The target is the AraC-type DNA-binding domain-containing protein from Pseudomonadota, possibly a single domain of it. The site is a mostly helical surface where charged side chains surround an aromatic patch, and the binder is a 115-residue nanobody.

Target sequence: MHMSDRDWVRRPHEPGRFERLEAYFAGYGFAPHRHDTYAIGCTVSGVHRFNYRKCARNSLPGDTFVLHPDELHDGEAGSEAGFRYRAVYIEPALLQGPLGGQPLPFIDDGVSRDPRLQRAIGSLLQCLDRPLEGLEEQDALYDLAQIMAKVARTKGRRRSVDFRAAERARDYIHEFLTQPISLDELERVSDRDRWSLSRDFRALFGTSPYRYLTLRRLDQVRRLLLGGSAPSDAALIAGFVDQSHMSRQFKQAYGLPPGHWLRLIRRP

Starting nanobody: EVQLVESGGGLVQAGESLRLSCAASGSISSRNIMGWYRQPPGKQREGVAAIIDNGFIKYAESVKGRFAISKANAKNTVYLQMNSLRPEDTAVYYCKVVDRGLSYWGQGTQVTVSS

The two are predicted to dock like this:
Amino acid sequence: MHMSDRDWVRRPHEPGRFERLEAYFAGYGFAPHRHDTYAIGCTVSGVHRFNYRKCARNSLPGDTFVLHPDELHDGEAGSEAGFRYRAVYIEPALLQGPLGGQPLPFIDDGVSRDPRLQRAIGSLLQCLDRPLEGLEEQDALYDLAQIMAKVARTKGRRRSVDFRAAERARDYIHEFLTQPISLDELERVSDRDRWSLSRDFRALFGTSPYRYLTLRRLDQVRRLLLGGSAPSDAALIAGFVDQSHMSRQFKQAYGLPPGHWLRLIRRP
Amino acid sequence: EVQLVESGGGLVQAGESLRLSCAASGSISSRNIMGWYRQPPGKQREGVAAIIDNGFIKYAESVKGRFAISKANAKNTVYLQMNSLRPEDTAVYYCKVVDRGLSYWGQGTQVTVSS
């Protein structure tokens, strides 16, 4: 992994319910990684090259990239000019209201030129200098979810999923985030066997319950680091065994070690 | 909008009991987690007990066997029976409800246990 002095990330000074950012990378931006958010955005300038589902993809100005939760991907410049892009990172839970508890939409190619999708994502990426107003945000999320569902491929009969069981397990994970959670507990909380729960949880929230727990702990690590905590303290407070374990998981999720990530986020 | 009101706190001597209650108003689905947290003086807030809508209960190790959580579904009320109180149980106790991924907190009620 390589970081240029010209690389930057810009994000709103006030956090919202999901991340919105603009970024520039002169060369390699991220090592291969995966996270349980959708990564959706547009290329502002240059060529955004990435490997997604074992294929190389290019996102040009005018293209929308849509990376499904928990799919391995990376990012790099497709030309010497580097690439600049704007993106949102949306947890599946935020889309489940508009989707009515249906399985997450999946866009095979990871890139789309559908103008309806471009307009929907444009509404979320306007003016990164201010937070979206509540009704503005809700309308934009609804529109995005609906268009993604229409653009997504439909294969055969839809599988029945138990949204209530998966949601109960998710809420439990949030409630006891920094404490040990066993599979027996998740089974009792959800009233489902661990295999059925895992299948439904992946369909609805993009990743396994264990991976979800890990990623939520990493969310807390990011907050603690931004608040000035030392990495070793952040790891323990969030429920990780030690800093080394946390750092490996952090890199797997975000493509960068925690220290590198923190320096990148704080650069103007 | 969901509002939570705690009651039942106070000053007691070590070994005595208190019962906290938390009444939830507003619209709460049947799929919820209700619980109690406490913040001892000068320390971070910590979980005490929680009850899931299907009856599953989790306790912090420090209170197992002494505290009992219960719920009156018809009243949207959760209770914490605190027996054999110790000075280290002194804290502000908060009610929390998680409903469909949203968290709601009460204002807190003071429990003080003197030796």
């Amino acid at each position: 992994m390589h970081m240029s002095d010209r690389d930057w990330v810009r994000r709103p000074h006030e956090p919202g319910r999901f991340e919105r950012l603009e970024a520039y990378f002169a060369g390699y931006g991220f090592a291969p990684h995966r996270h349980d958010t959708y990564a959706i955005g547009c290329t502002v300038s240059g060529v955004h090259r990435f490997n997604y589902r074992k294929c190389a993809r290019n996102s040009l100005p005018g293209d929308t990239f849509v990376l499904h939760p928990d799919e391995l991907h990376d990012g790099e410049a497709g030309s010497e000019a580097g690439f600049r892009y704007r993106a949102v990172y949306i947890e599946p839970a935020l889309l489940q209201g508009p989707l009515g508890g249906q399985p997450l939409p999946f866009i095979d190619d990871g890139v789309s030129r559908d103008p309806r999708l471009q307009r929907a994502i444009g509404s979320l990426l306007q003016c990164l200098d201010r937070p979206l107003e509540g009704l503005e945000e809700q309308d934009a999320l609804y529109d995005l979810a609906q268009i993604m569902a229409k653009v997504a491929r439909t294969k055969g009969r839809r599988r029945s999923v138990d949204f209530r069981a998966a949601e109960r397990a998710r809420d439990y994970i949030h409630e006891f985030l920094t404490q040990p959670i066993s599979l027996d507990e998740l089974e009792r909380v959800s009233d489902r066997d661990r295999w059925s729960l895992s299948r439904d949880f992946r369909a609805l929230f993009g990743t396994s319950p264990y991976r979800y727990l890990t990623l939520r702990r990493l969310d807390q690590v990011r907050r603690l680091l931004l608040g000035g905590s030392a990495p070793s303290d952040a790891a323990l407070i969030a429920g990780f065994v030690d800093q080394s374990h946390m750092s490996r998981q952090f890199k797997q999720a975000y493509g960068l070690p925690p220290g590198h990530w923190l320096r990148l986020i704080r650069r103007p | 909008e969901v509002q939570l009101v705690e009651s039942g706190g106070g000053l007691v001597q070590a070994g005595e009991s208190l019962r906290l209650s938390c009444a939830a108003s507003g619209s709460i689905s049947s799929r919820n987690i209700m619980g109690w947290y406490r913040q001892p003086p000068g320390k971070q807030r910590e979980g005490v007990a929680a009850i899931i809508d299907n009856g599953f209960i989790k306790y912090a190790e420090s209170v197992k066997g002494r505290f009992a959580i219960s719920k009156a579904n018809a009243k949207n009320t959760v209770y914490l029976q605190m027996n054999s109180l110790r000075p280290e149980d002194t804290a502000v106790y908060y009610c929390k409800v998680v409903d469909r991924g949203l968290s709601y907190w009460g204002q807190g009620t003071q429990v003080t246990v003197s030796s």

Numbering is sequential along each chain, not by an antibody scheme. All structures and effects here are computed, and none has been confirmed by experiment.

At the start, the nanobody's CDR2 covers target Y172 and F176 and reaches R168, E185, R188 and V189. Binder Y37 and K96 meet target E175, while CDR1 lies along R164, D171 and E175. Each variant is compared with the parent, the best design up to that point.

The replacement I52E, in CDR2, is predicted to impair binding. The parent's isoleucine rests against target R168 and Y172, whereas the variant cannot be placed reliably on the target. Glutamate could in principle pair with R168, but shielding a charge from water beside the tyrosine ring may cost more than that would return.

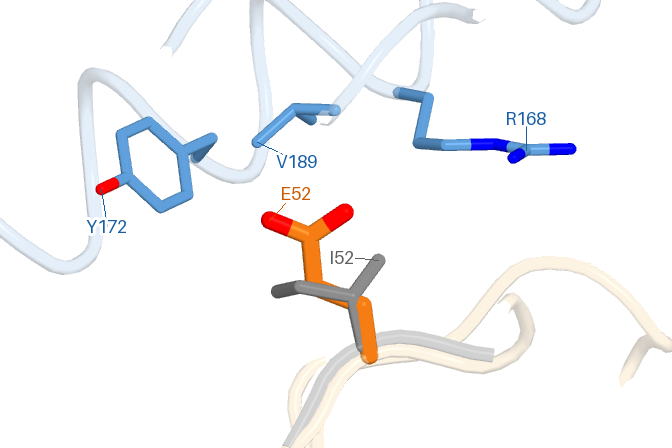
I52E laid onto the parent's pose near target R168, Y172 and V189, with the old side chain gray, the new one orange and target residues blue. Dashes in these pictures mark polar contacts in a single prediction; the discussion ignores those that don't recur across predictions.

A50Q, also in CDR2, is predicted to be neutral. Alanine and glutamine both touch target F176, and elsewhere binder R31 shifts from target R164 to E167. There seems to be room for a longer side chain, but its amide finds no partner. The parent keeps alanine.

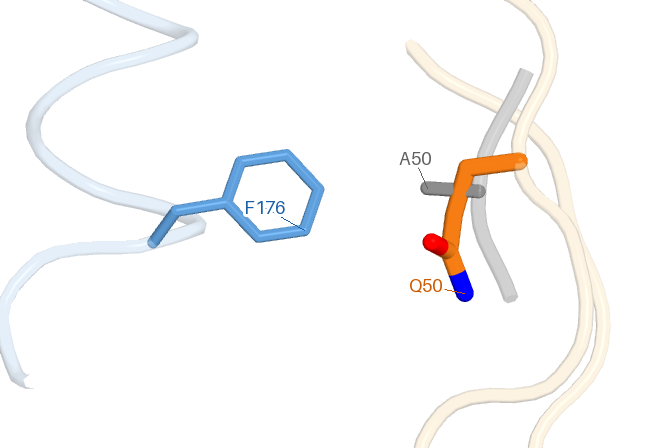
A50Q beside target F176.

With K58I, the predicted effect is negative. This CDR2 lysine lays its chain across target Y172 and F176 and ends in a salt bridge with E185. The isoleucine variant has no dependable pose. A short, branched hydrocarbon might suit the rings, but it lacks the reach and charge to pair with the glutamate.

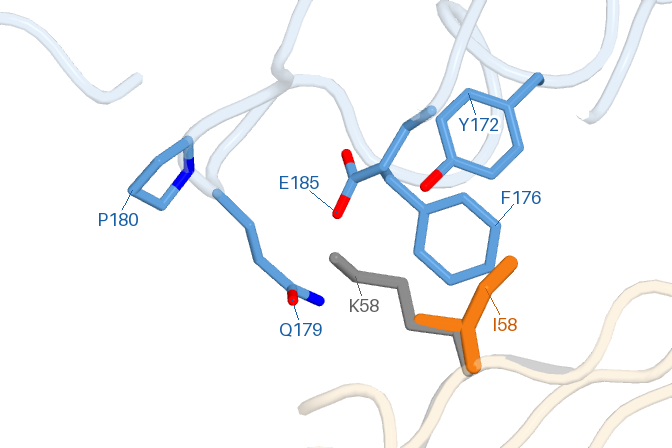
K58I with target Y172, F176, Q179, P180 and E185.

K96R, in CDR3, ranks higher and becomes the parent. Both side chains lie against target E175 and form a salt bridge with it. Arginine may meet the carboxylate at a better angle in this design, though the contacts themselves do not explain the gain.

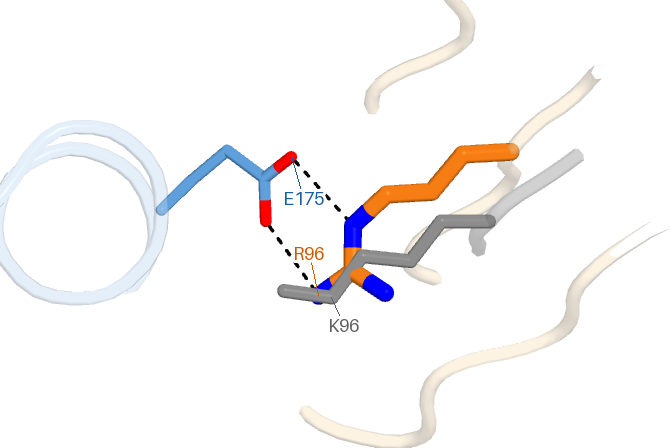
K96R beside target E175.

Together, the CDR2 replacements D53L and F56V bring a large predicted loss. In the parent, D53 forms a salt bridge with target R168, and F56 sits among Y172, E185, R188 and V189. The variant gives up a charge pair and shrinks a well-surrounded ring, and it settles into no reliable pose. Either change could be responsible.

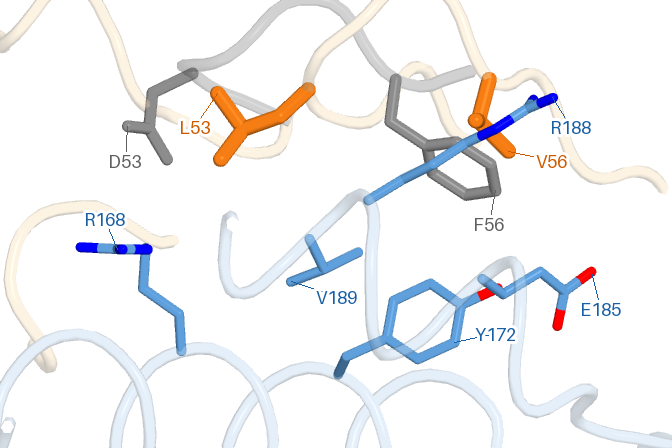
D53L and F56V with target R168, Y172, E185, R188 and V189.

K58R is predicted to improve binding and is carried forward. The parent's lysine touches target Y172, F176 and Q179, hydrogen-bonds to the P180 backbone and pairs with E185. Arginine keeps the ring contacts, backbone bond and salt bridge, and adds hydrogen bonds to Y172 and Q179. Its broad guanidinium group can donate in several directions, which probably suits this cluster of acceptors. Binder D53 also comes to rest against target R168.

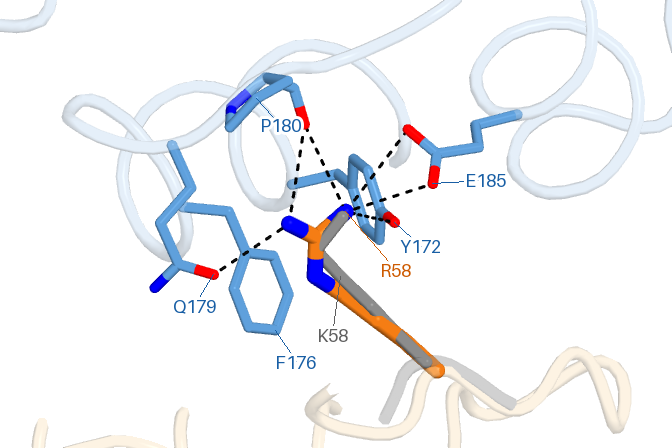
K58R with target Y172, F176, Q179, P180 and E185.

The pair I52T and D53F ranks far lower. In this parent, I52 touches target Y172 and D53 is salt-bridged to R168. The variant trims the first side chain and removes the charge from the second, and its position on the target is uncertain. Those contacts may matter in this parent, but the two effects cannot be separated.

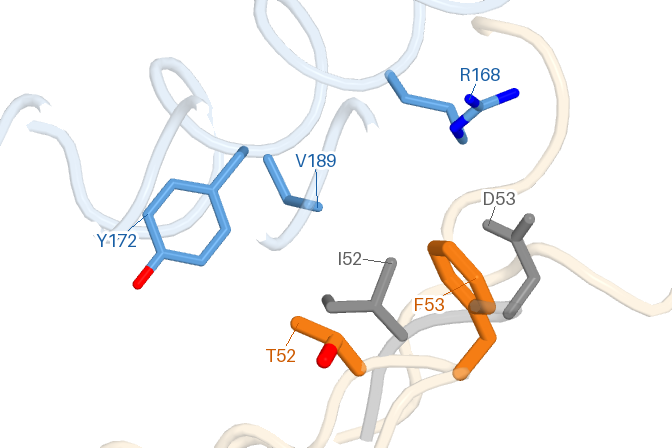
I52T and D53F with target R168, Y172 and V189.

Combining I52S with R58L is predicted to be strongly deleterious, and no trustworthy pose emerges. Serine offers less surface to target Y172 than isoleucine, while leucine cannot reproduce the arginine's polar bonds to Y172, Q179, P180 and E185. The result agrees with K58I, although the serine may share the blame.

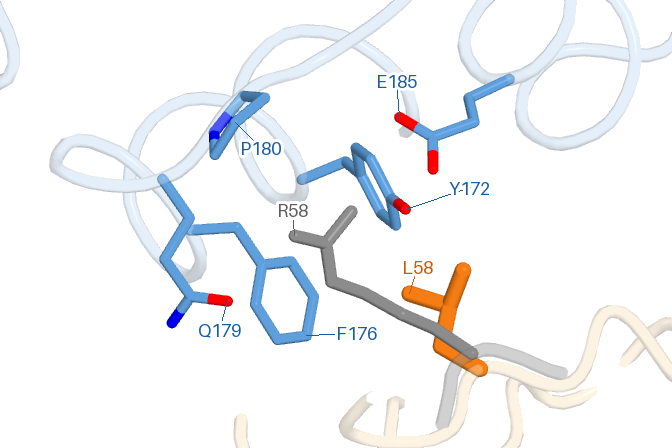
R58L laid onto the parent's pose with target Y172, F176, Q179, P180 and E185.

For R31H with R58M, the predicted effect is strongly negative. By now R31, in CDR1, forms salt bridges with target E167 and D171, which a shorter, mostly neutral histidine is unlikely to match. Methionine has length and flexibility but no charge for E185. The variant cannot be placed with confidence, and neither replacement is isolated, though an uncharged residue at 58 again accompanies a loss.

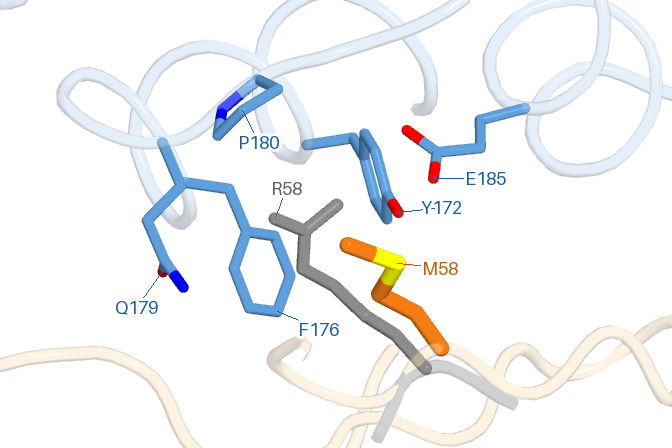
R58M with target Y172, F176, Q179, P180 and E185.

R31Y, together with the reversion R96K, gives a predicted gain, and both enter the parent. Tyrosine drops the salt bridges to target E167 and D171 and makes no lasting contact of its own. Instead, binder N32 hydrogen-bonds to both acids and V98 meets D171, while S30 loses its bond to target R164. Lysine at 96 keeps the salt bridge with E175. The gain may come from a resettling of CDR1, but it cannot be assigned to either replacement alone.

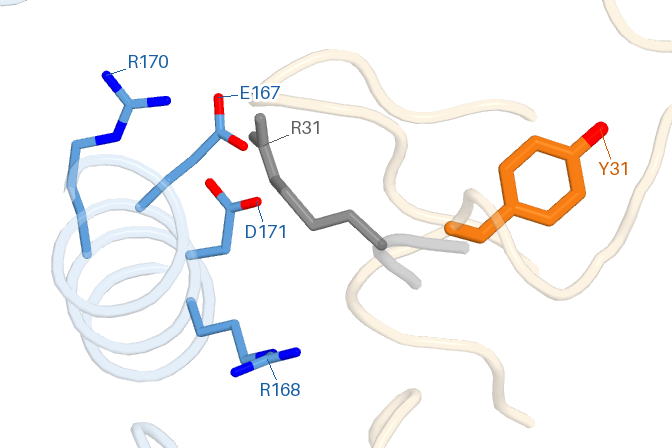
R31Y with target E167, R168, R170 and D171.

On this new parent, I52T with D53F is predicted to be beneficial, and both are kept. Residue 52 lets go of target Y172 but still touches V189. Residue 53 loses salt bridges with R164 and R168, yet the phenylalanine lies against R168, as aromatic rings often do with arginine.

Around them, binder S30 gains a backbone hydrogen bond to target R164, N32 bonds to the R168 backbone, and F56 meets E185. N32 loses its bond to E167, and N54 its contacts with V189 and D191. The same pair ranked far lower on a parent that differed only in having R31 and R96, so its value depends on context. Perhaps the rearranged CDR1 accommodates the ring.

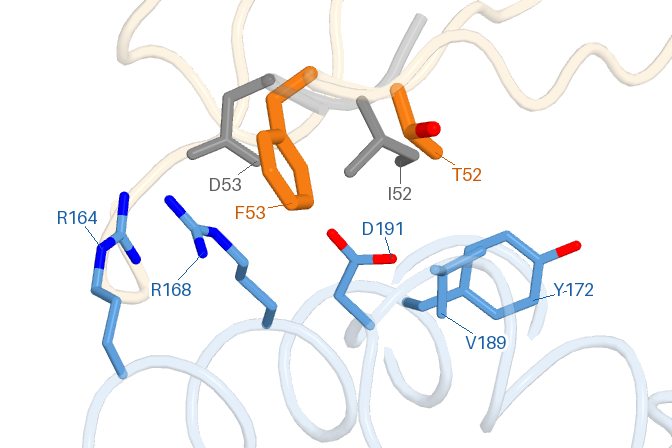
I52T and D53F with target R164, R168, Y172, V189 and D191.

R100S, in CDR3, has little predicted effect, and the parent stands. Arginine touches target E167 and R164, bringing like charges close at the latter. Serine sheds those contacts but retains the backbone hydrogen bond to D171. Lost contact and relieved repulsion may cancel, or the backbone may simply matter most here.

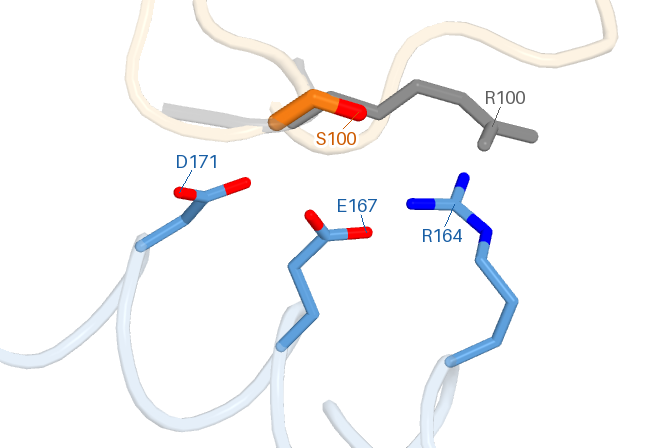
R100S with target R164, E167 and D171.

Repeating K96R on this parent is predicted to be neutral, so lysine stays. Either residue contacts target E175 and forms the salt bridge. Arginine's earlier advantage therefore appears specific to the starting design.

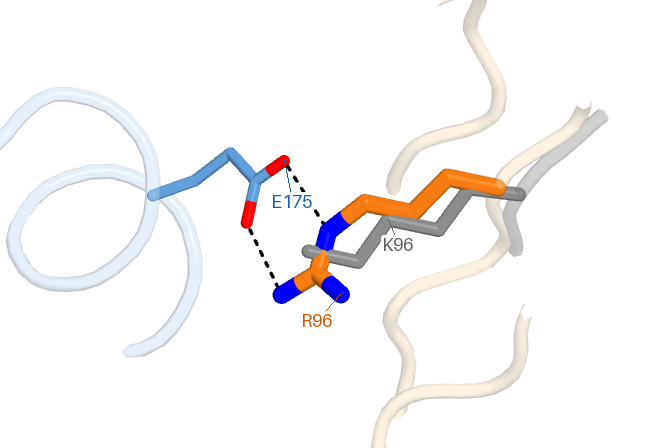
K96R next to target E175.

S103G, in CDR3, ranks level with the parent and is not adopted. Neither residue makes a lasting contact with the target, which fits the lack of change.

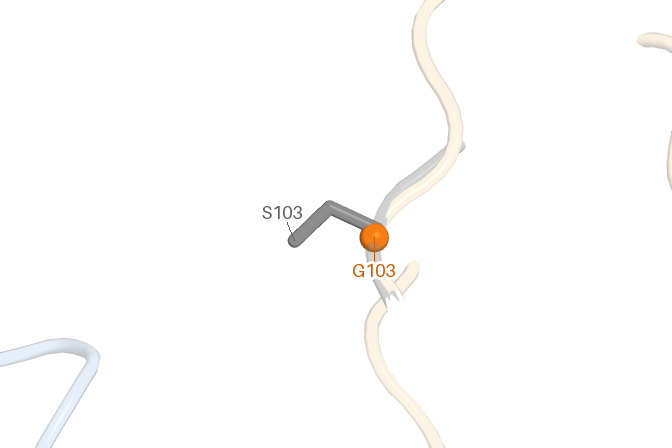
S103G, with no target residue close enough to be drawn.

The best design carries R31Y, I52T, D53F and K58R. It ranks far above the start, and its predicted interface is moderately confident.

Final nanobody: EVQLVESGGGLVQAGESLRLSCAASGSISSYNIMGWYRQPPGKQREGVAAITFNGFIRYAESVKGRFAISKANAKNTVYLQMNSLRPEDTAVYYCKVVDRGLSYWGQGTQVTVSS

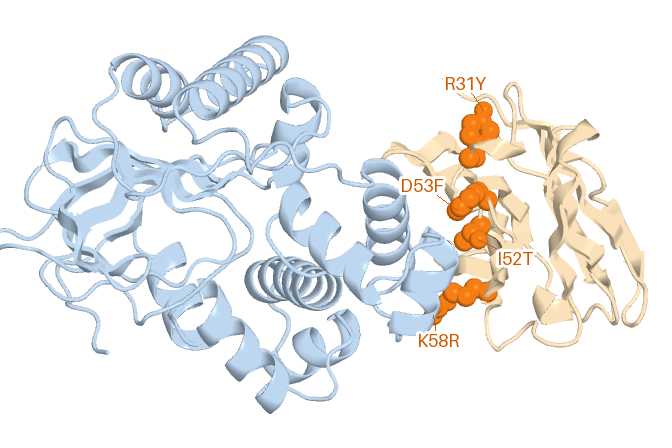
The final complex, with the target pale blue, the binder pale orange and side chains that differ from the start as orange spheres.

The predictions most clearly favor a long, positive side chain at binder position 58, preferably arginine, spanning target Y172 and F176 to reach Q179, P180 and E185. Every variant with a hydrophobic residue there ranks lower. Target E175 is served by binder Y37 and either lysine or arginine at 96, while D171 takes hydrogen bonds from binder N32 and the CDR3 backbone. Binder F56 fills the space among target Y172, E185, R188 and V189 and is worth keeping, though it is never replaced alone.

Positions 50, 100 and 103 tolerate the replacements tried, and position 31 need not be charged. Threonine at 52 and phenylalanine at 53, facing target V189 and R168, are favored as a pair alongside Y31 and K96. The predictions argue against an acid at 52, against removing the charge at 58, and against assuming that the 52 and 53 pair will transfer to another parent.